# Fitting a nanobody to the surface of YuzD

The site on YuzD, a putative disulfide oxidoreductase from Bacillus subtilis, poses a mixed chemical problem. Its helices and loops set aromatic and aliphatic side chains among charged and polar ones, and a binder pays for any polar group it strips of water without offering a partner.

Target sequence: MMKPVMLSVYGAENVCASCVNMPTAKDTYEWLEAALKRKYPNQPFEMQYIDIHEPPDNEHAKELAEKIRNDEYFYPLVLVEDKIVGEGNPKLKDVYEEMEKHGYTENR

Starting nanobody: QVQLVESGGGLVQAGGSLRLSCAASGFTSDDYVMAWFRRAPGKEREFVAAIIWLFGFTFYTDSVKGRFTISRDHAKNTVSLQMNSLRPEDTAVYYCAAGDDGQFAVPEEEYDYWGQGTRVTVSA

Co-folded model of the target and the binder:
């Protein structure tokens, strides 16, 4: 049985005043979830949203959240497993390419 | 050969309504975002609304929320912008745009394909 891939979306709910009219990281999470369910309808995957100010208790997530808070990356930051596949404005094509490296196949 | 063709522009009195339509062709997948932008006289082109083609998620600039509705028709391969309660400041050339990466984008640089524009004039 293929192990479901984990996708992680790092973000923050609070945006600066000059960032009004921009999609939130939660919007990105929801959009990616819908896109992946349509692309791979019979191949389960897992998703998590990680608030960069309240990361889960594991070292990788805490380190990456700190780097985002220190402006080393832009959010929303999207990972497939431990590989960054998008930052700021992730591209669906890049996410699909990484999923397919993990054995996902369109319409299976 | 992605092509976008707008229609539905015209002259309308303030408080009135118009519906713009954008016919799309030539896409090789259904992973695209469709958007409307507008350029008022003497101003730069600005984002109005977007829809994720596959899933119908929508996003609007604040000045049009509650008045404008973006929608899609899969059978006709069109995107529409229903504009209600029009104001003189909505006067602009409205452009249909598309990006093939399927993500919301506000900067116009993220859109690869553009229509010719359709003029909307709202008289006082």
């Amino acid at each position: 049985m293929m192990k479901p891939v984990m996708l992680s979306v790092y973000g923050a709910e609070n945006v600066c005043a000059s960032c009004v009219n921009m999609p939130t990281a939660k919007d990105t999470y929801e959009w990616l979830e819908a896109a992946l369910k349509r692309k791979y309808p019979n191949q389960p995957f897992e998703m998590q949203y990680i608030d960069i100010h309240e990361p889960p208790d594991n070292e990788h997530a805490k380190e990456l959240a700190e780097k985002i808070r220190n402006d080393e990356y832009f959010y929303p930051l999207v990972l497939v497993e431990d590989k960054i596949v998008g930052e700021g404005n992730p591209k669906l094509k890049d996410v699909y390419e990484e999923m397919e490296k993990h054995g996902y196949t369109e319409n299976r | 050969q992605v092509q976008l063709v707008e229609s539905g522009g015209g002259l309308v009195q303030a408080g009135g309504s118009l519906r713009l339509s954008c016919a799309a062709s030539g896409f090789t997948s259904d992973d695209y975002v469709m958007a409307w932008f507008r350029r008022a006289p003497g101003k730069e082109r600005e984002f109005v609304a977007a829809i994720i083609w596959l899933f119908g998620f929508t996003f609007y600039t604040d000045s049009v929320k509650g008045r404008f509705t973006i929608s899609r028709d899969h059978a006709k391969n069109t995107v529409s912008l229903q504009m209600n309660s029009l104001r003189p400041e909505d006067t602009a050339v409205y452009y249909c745009a598309a990006g093939d990466d399927g993500q919301f984008a506000v900067p116009e640089e993220e859109y690869d394909y553009w229509g010719q524009g359709t003029r909307v004039t709202v008289s006082a």

Every structure and every effect on binding described here comes from computation rather than experiment. Numbering is sequential along each chain and follows no antibody scheme. Each step modifies the working design, the best one so far.

## 1. L54D and G102A

The binder's Leu54 lies in CDR2 and Gly102 in CDR3. Neither has contacts we can assign, because the starting nanobody cannot be placed reliably on the target. Modeling suggests that, upon L54D and G102A, the binder gains affinity, and both replacements are carried forward.

Asp54 forms a salt bridge and a backbone hydrogen bond with target Arg38. Ala102 rests against target Leu92, their backbones hydrogen bonded. Pairing a charge and adding a small nonpolar contact are both plausible gains, but their contributions cannot be separated.

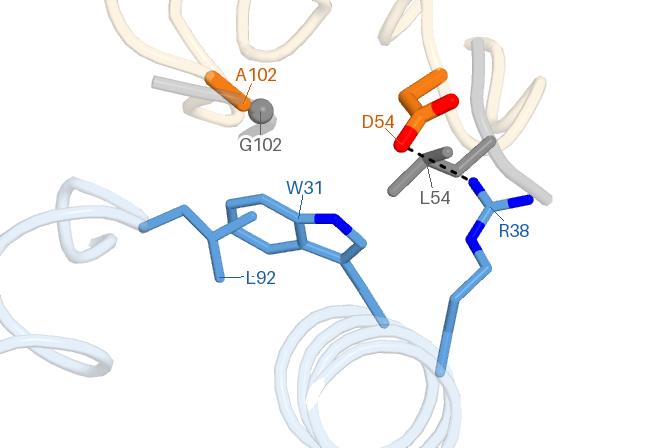
G102A and L54D, with old side chains in gray, new ones in orange, and target Trp31, Arg38 and Leu92 in blue. The close-ups each come from a single predicted structure, whose polar contacts are dashed; the description keeps to bonds found in a majority of the models.

## 2. F57W and A102W

In the binder's CDR2, Phe57 lies against target Glu30, Trp31 and Ala34, while Ala102 holds target Leu92. It is through F57W and A102W that the binder is modified, and its predicted affinity falls.

The complex is now too uncertain to yield contacts, and the pair is dropped. An indole at 102 may crowd the close approach of the two backbones, though Trp57 could also be responsible.

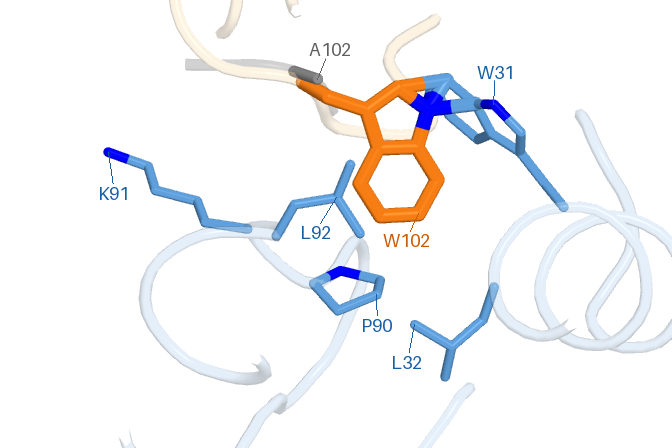
A102W with target Trp31, Pro90, Lys91 and Leu92.

## 3. F55S, F57W, A102Q and Q103Y

Binder positions 57 and 102 change again, along with Phe55 in CDR2, which touches target Ala35 and Arg38, and Gln103 in CDR3, which contacts target Asn89 and Lys91 and hydrogen bonds to the Asn89 backbone. With these four replacements, predicted binding comes out far weaker than for the working design, which stays.

Again no dependable arrangement emerges. Losing a ring against the helix while enlarging three other contact residues probably spoils the fit.

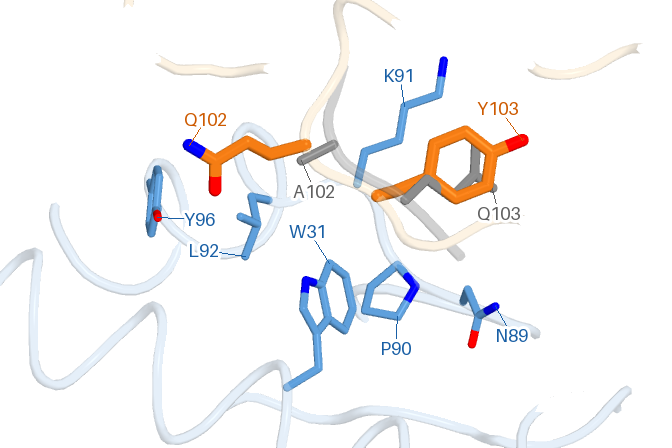
Q103Y and A102Q with target Trp31, Asn89, Lys91 and Leu92.

## 4. I52F, D100E, Q103S and F104M

Ile52 in the binder's CDR2 touches target Trp31. In CDR3, Asp100 has no lasting contact, Gln103 meets target Asn89 and Lys91, and Phe104 spans target Pro23, Asp27, Thr28, Trp31 and Asn89. Carrying all four replacements, the binder is predicted to bind far better than the working design, and takes its place.

Phe52 lies against target Trp31, Ser103 keeps the Lys91 contact, and Met104 covers Pro23, Asp27 and Trp31, while Glu100 remains unengaged. Elsewhere, binder Glu110 gains a salt bridge to target Lys91 and binder Asp54 settles against Arg38, though a few other contacts go. The new ring may cover the tryptophan better, and slimmer CDR3 side chains may seat more easily, but this step isolates neither effect.

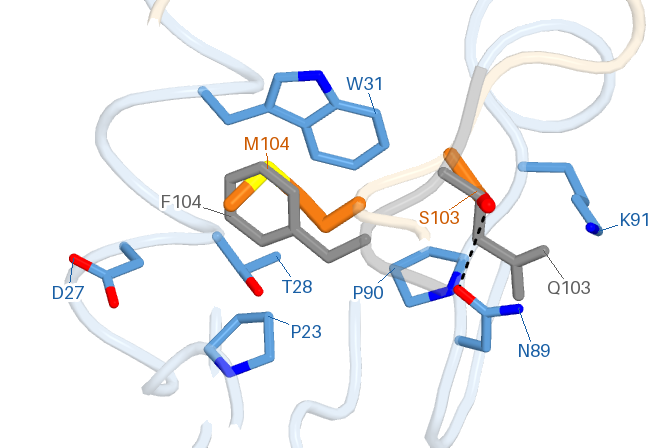
F104M and Q103S with target Pro23, Asp27, Trp31, Asn89 and Lys91.

## 5. F55T, F57Y, G99L and D101N

Binder Phe55 now reaches target Trp31, Ala34, Ala35, Arg38 and Leu92, and Phe57 covers target Glu30 and Trp31. In CDR3, Gly99 has no regular partner and Asp101 touches target Lys91. These four replacements within the binding region are predicted to disfavor binding, and none is kept.

Thr55 retains only target Ala35 and Arg38. Tyr57 adds a hydrogen bond to target Glu30, Asn101 adds one to the backbone of target Lys93, and Leu99 grazes Lys91. The new polar bonds may not repay the loss of nonpolar coverage and of a negative charge near the lysines.

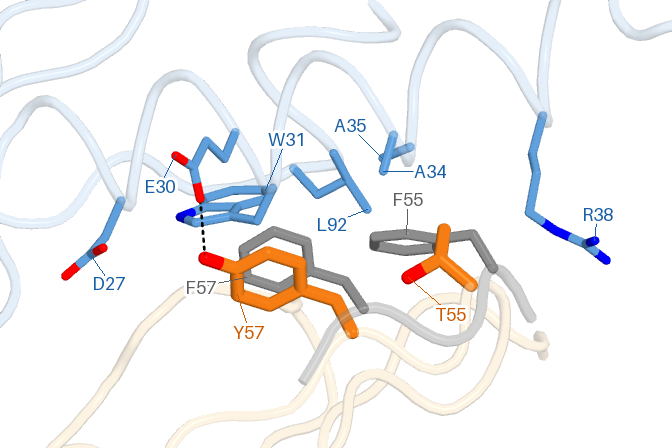
F55T and F57Y with target Glu30, Trp31, Ala35, Arg38 and Leu92.

## 6. F52V

This step changes only binder Phe52, whose ring lies against target Trp31. Modeling suggests that, upon F52V, the binder loses a great deal of affinity, so phenylalanine stays.

Valine only brushes the tryptophan. Among other shifts, binder Phe55 loses target Leu92, and framework Thr61 loses its hydrogen bond to target Asn21. The small branched side chain seems unable to supply the ring's broad surface, with consequences across the interface.

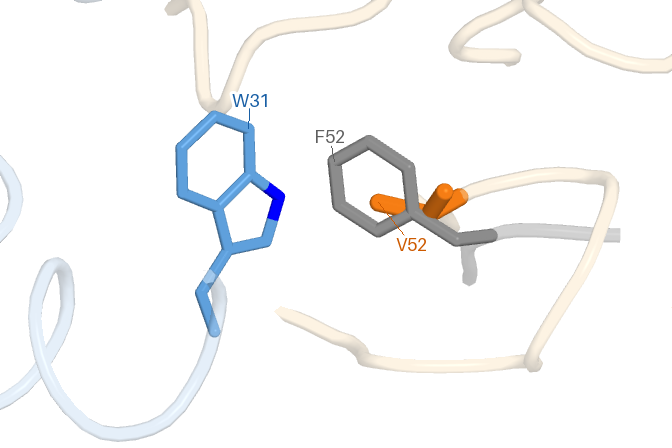
F52V with target Trp31.

## 7. F52I

Binder Phe52, against target Trp31, now returns to the starting isoleucine. With this single modification, predicted affinity falls steeply, and the working design is unchanged.

Isoleucine does reach Trp31, yet binder Phe55 loses target Ala34 and Leu92, and binder Asp54 sits less closely against Arg38. Together with valine, this suggests that nonpolar contact alone is insufficient and that the flat aromatic face matters. It also supports I52F as a real contributor to the predicted gain in step 4.

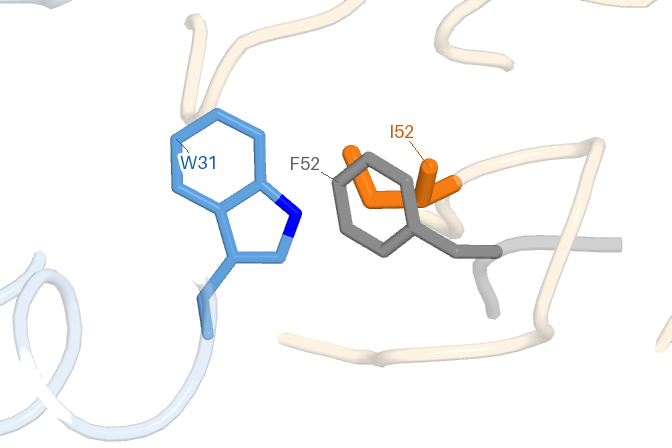
F52I with target Trp31.

## 8. F57M and D101W

Binder Phe57 covers target Glu30 and Trp31, and Asp101 sits against target Lys91. With F57M and D101W, computed binding comes out far weaker than for the working design, and both are discarded.

The binder no longer has a trustworthy placement. Trading a rigid ring for a flexible chain could be costly, as could putting an indole where an acid faced lysine.

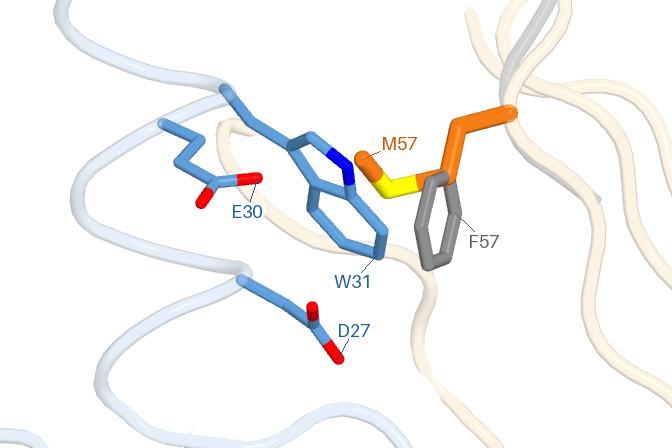
F57M, with the old binder laid onto the new pose, and target Asp27, Glu30 and Trp31.

## 9. F52I, D54L, S103Q and M104F

Four binder positions revert to their starting residues. On the target, Phe52 touches Trp31, Asp54 pairs with Arg38, Ser103 meets Lys91, and Met104 covers Pro23, Asp27 and Trp31. Carrying these reversions, the binder is expected to bind far worse than the working design, which is retained.

No contacts can be assigned with confidence. Only Glu100 and Ala102 distinguish this binder from the start, so those two appear insufficient to hold the interface.

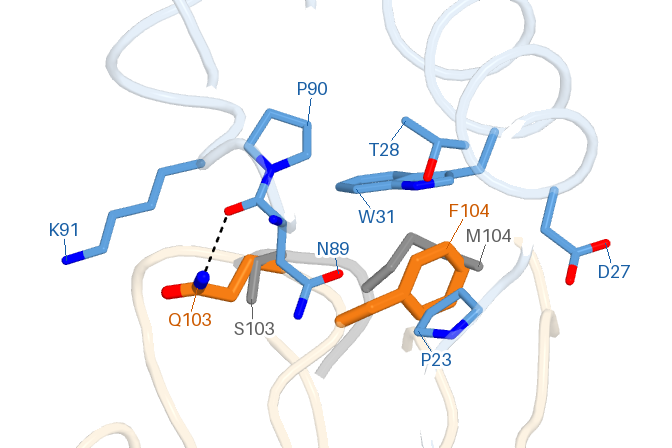
M104F and S103Q with target Pro23, Asp27, Trp31, Asn89 and Lys91.

## 10. F55Y and D101W

Binder Phe55 sits among target Trp31, Ala34, Ala35, Arg38 and Leu92, with Asp101 beside target Lys91. In the model, F55Y and D101W within the binding loops strongly disfavor binding, and are not kept.

Tyr55 hydrogen bonds to target Tyr96 but leaves Ala34, while Trp101 contacts target Lys93 and Tyr96 instead of Lys91. Binder Phe57 also loses target Glu30 and Trp31. Contacts around Tyr96 seem to come at the expense of more valuable ones, though either replacement could drive the shift.

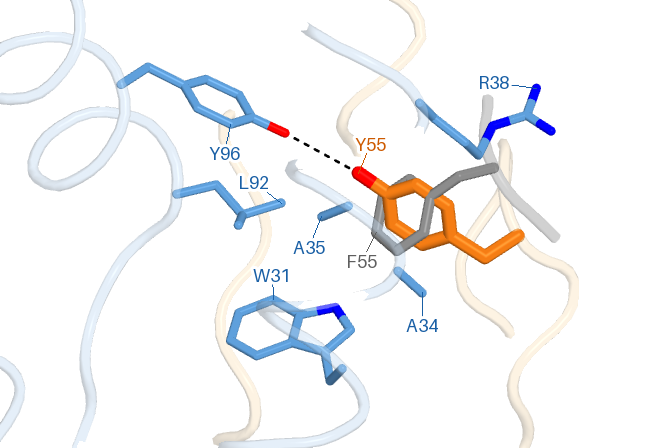
F55Y with target Trp31, Ala34, Arg38, Leu92 and Tyr96.

## 11. P107R

Pro107, in the binder's CDR3, makes no persistent contact with the target. Modeling suggests that, upon P107R, the binder loses affinity, so proline remains.

Arg107 only skims target Met22, while target Lys91 loses both its contact with binder Ser103 and its salt bridge with binder Glu110. Proline may hold the loop in a useful shape, or the added positive charge may compete with the lysine for Glu110.

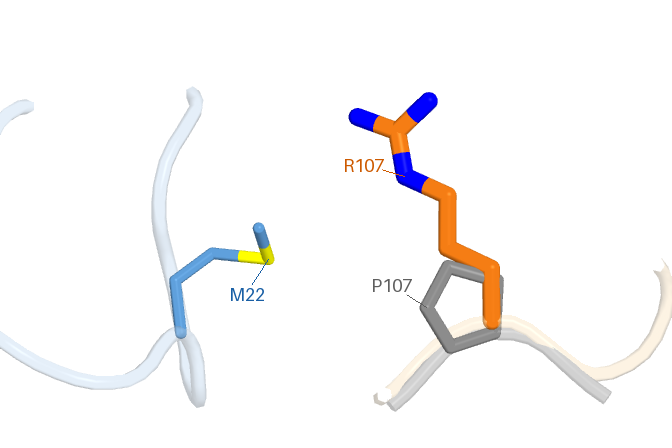
P107R with target Met22.

## 12. G99A

The binder's Gly99, early in CDR3, likewise has no lasting target contact. The binder is modified through G99A, and its predicted affinity rises slightly, making this the working design.

Ala99 does not engage the target either, so direct contacts do not explain the gain. The methyl group may modestly restrict the loop's flexibility.

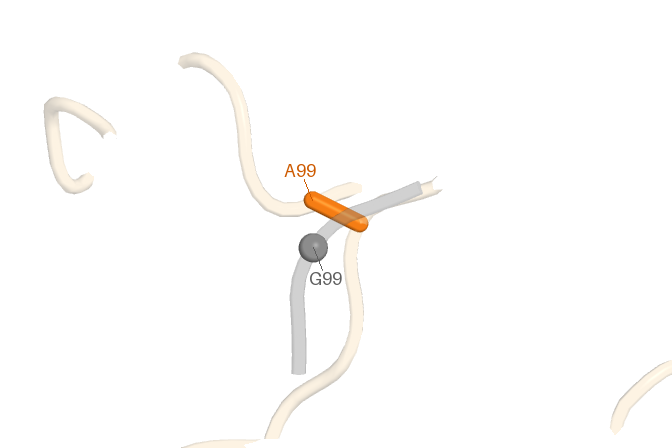
G99A, with no target residue close enough to be drawn.

## 13. S103W

In the updated working design, binder Ser103 hydrogen bonds to target Asn89 and lies against both Asn89 and Lys91. With S103W, predicted binding comes out far weaker, and serine is kept.

The model cannot settle on a complex. Tryptophan is probably too bulky for this polar spot. That would fit the tyrosine variant in step 3, while the narrower, flexible glutamine can be accommodated, as in step 1.

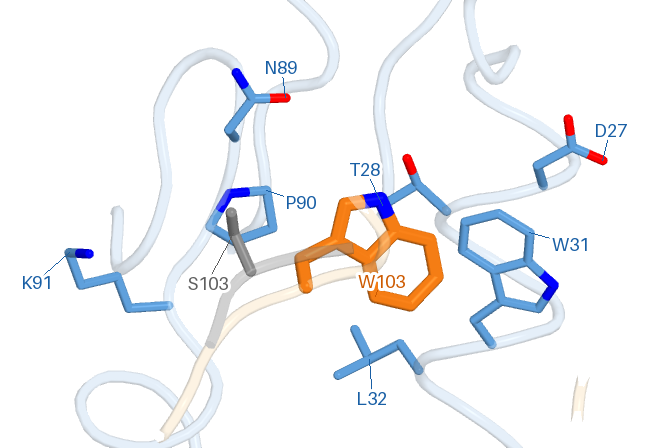
S103W with target Trp31, Asn89, Pro90 and Lys91.

## 14. F52R and E110W

Binder Phe52 now touches target Leu92 as well as Trp31, and Glu110 in CDR3 forms a salt bridge with target Lys91. Carrying F52R and E110W, the binder is predicted to bind far worse than the working design, and the pair is rejected.

Its position on the target becomes uncertain. A charge enters a nonpolar contact just as a charge partner is removed, and either could account for the loss.

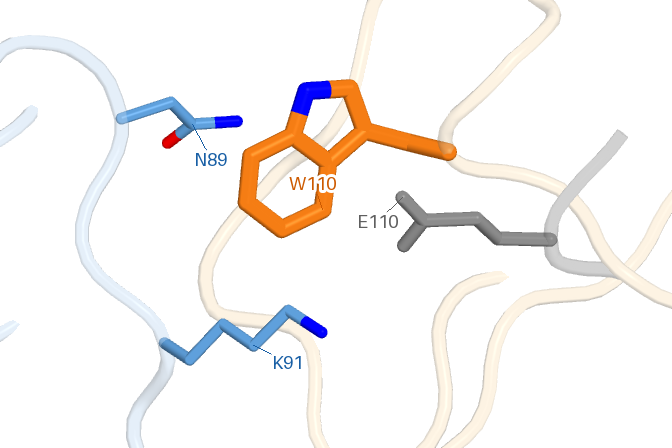
E110W with target Asn89 and Lys91.

## 15. A105G

Ala105 in the binder's CDR3 touches target Pro23 and makes a backbone hydrogen bond to target Asn89. A105G has a roughly neutral influence on modeled binding, and the working design keeps alanine.

Gly105 loses those contacts, and binder Asp101 and Glu110 lose their salt bridges to target Lys91. However, binder Ser103 switches its hydrogen bonding to the backbones of target Asn89 and Pro90, and binder Met104 gains a backbone hydrogen bond to Asn89. The exchanges apparently balance.

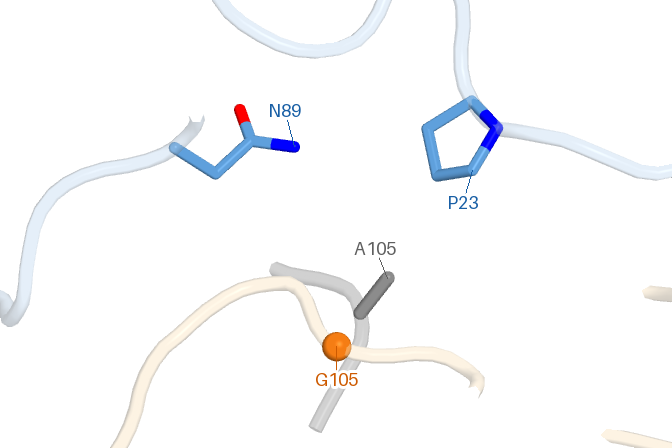
A105G with target Pro23 and Asn89.

## The resulting design and what YuzD asks of a binder

The best design overall is that of step 12, carrying I52F, L54D, G99A, D100E, G102A, Q103S and F104M. It is predicted to bind far better than the start, with moderate confidence in the interface.

Final sequence: QVQLVESGGGLVQAGGSLRLSCAASGFTSDDYVMAWFRRAPGKEREFVAAIFWDFGFTFYTDSVKGRFTISRDHAKNTVSLQMNSLRPEDTAVYYCAAAEDASMAVPEEEYDYWGQGTRVTVSA

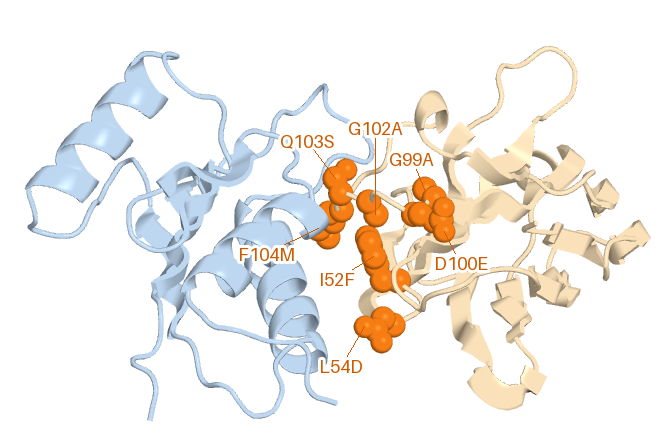
The final complex, with the target in pale blue, the binder in pale orange, and side chains that differ from the start as orange spheres.

The predictions favor surrounding target Trp31 with nonpolar side chains, here binder Phe52, Phe55, Phe57 and Met104. The case for an aromatic ring is firmest at 52, where single replacements test it. The other three positions change only in combination.

Around that core, the favored design offers acids to the target's basic residues: binder Asp54 to Arg38, binder Asp31 to Lys39, and binder Asp101 and Glu110 to Lys91, although other bonds appear able to stand in for the Lys91 bridges. Small binder residues, Ala102 and Ser103, suit the target stretch from Asn89 to Leu92, while binder Phe59, Thr61 and Asp62, never varied, hold target Asn21. Without direct contact, binder Ala99 is slightly preferred to glycine, and Pro107 is preferred to arginine.

The predictions disfavor valine or isoleucine at binder position 52, tryptophan at 103, and the combinations that put tryptophan at 57, 101, 102 or 110. They also give no reward for extra hydrogen bonds bought with lost aromatic coverage of the target's Trp31.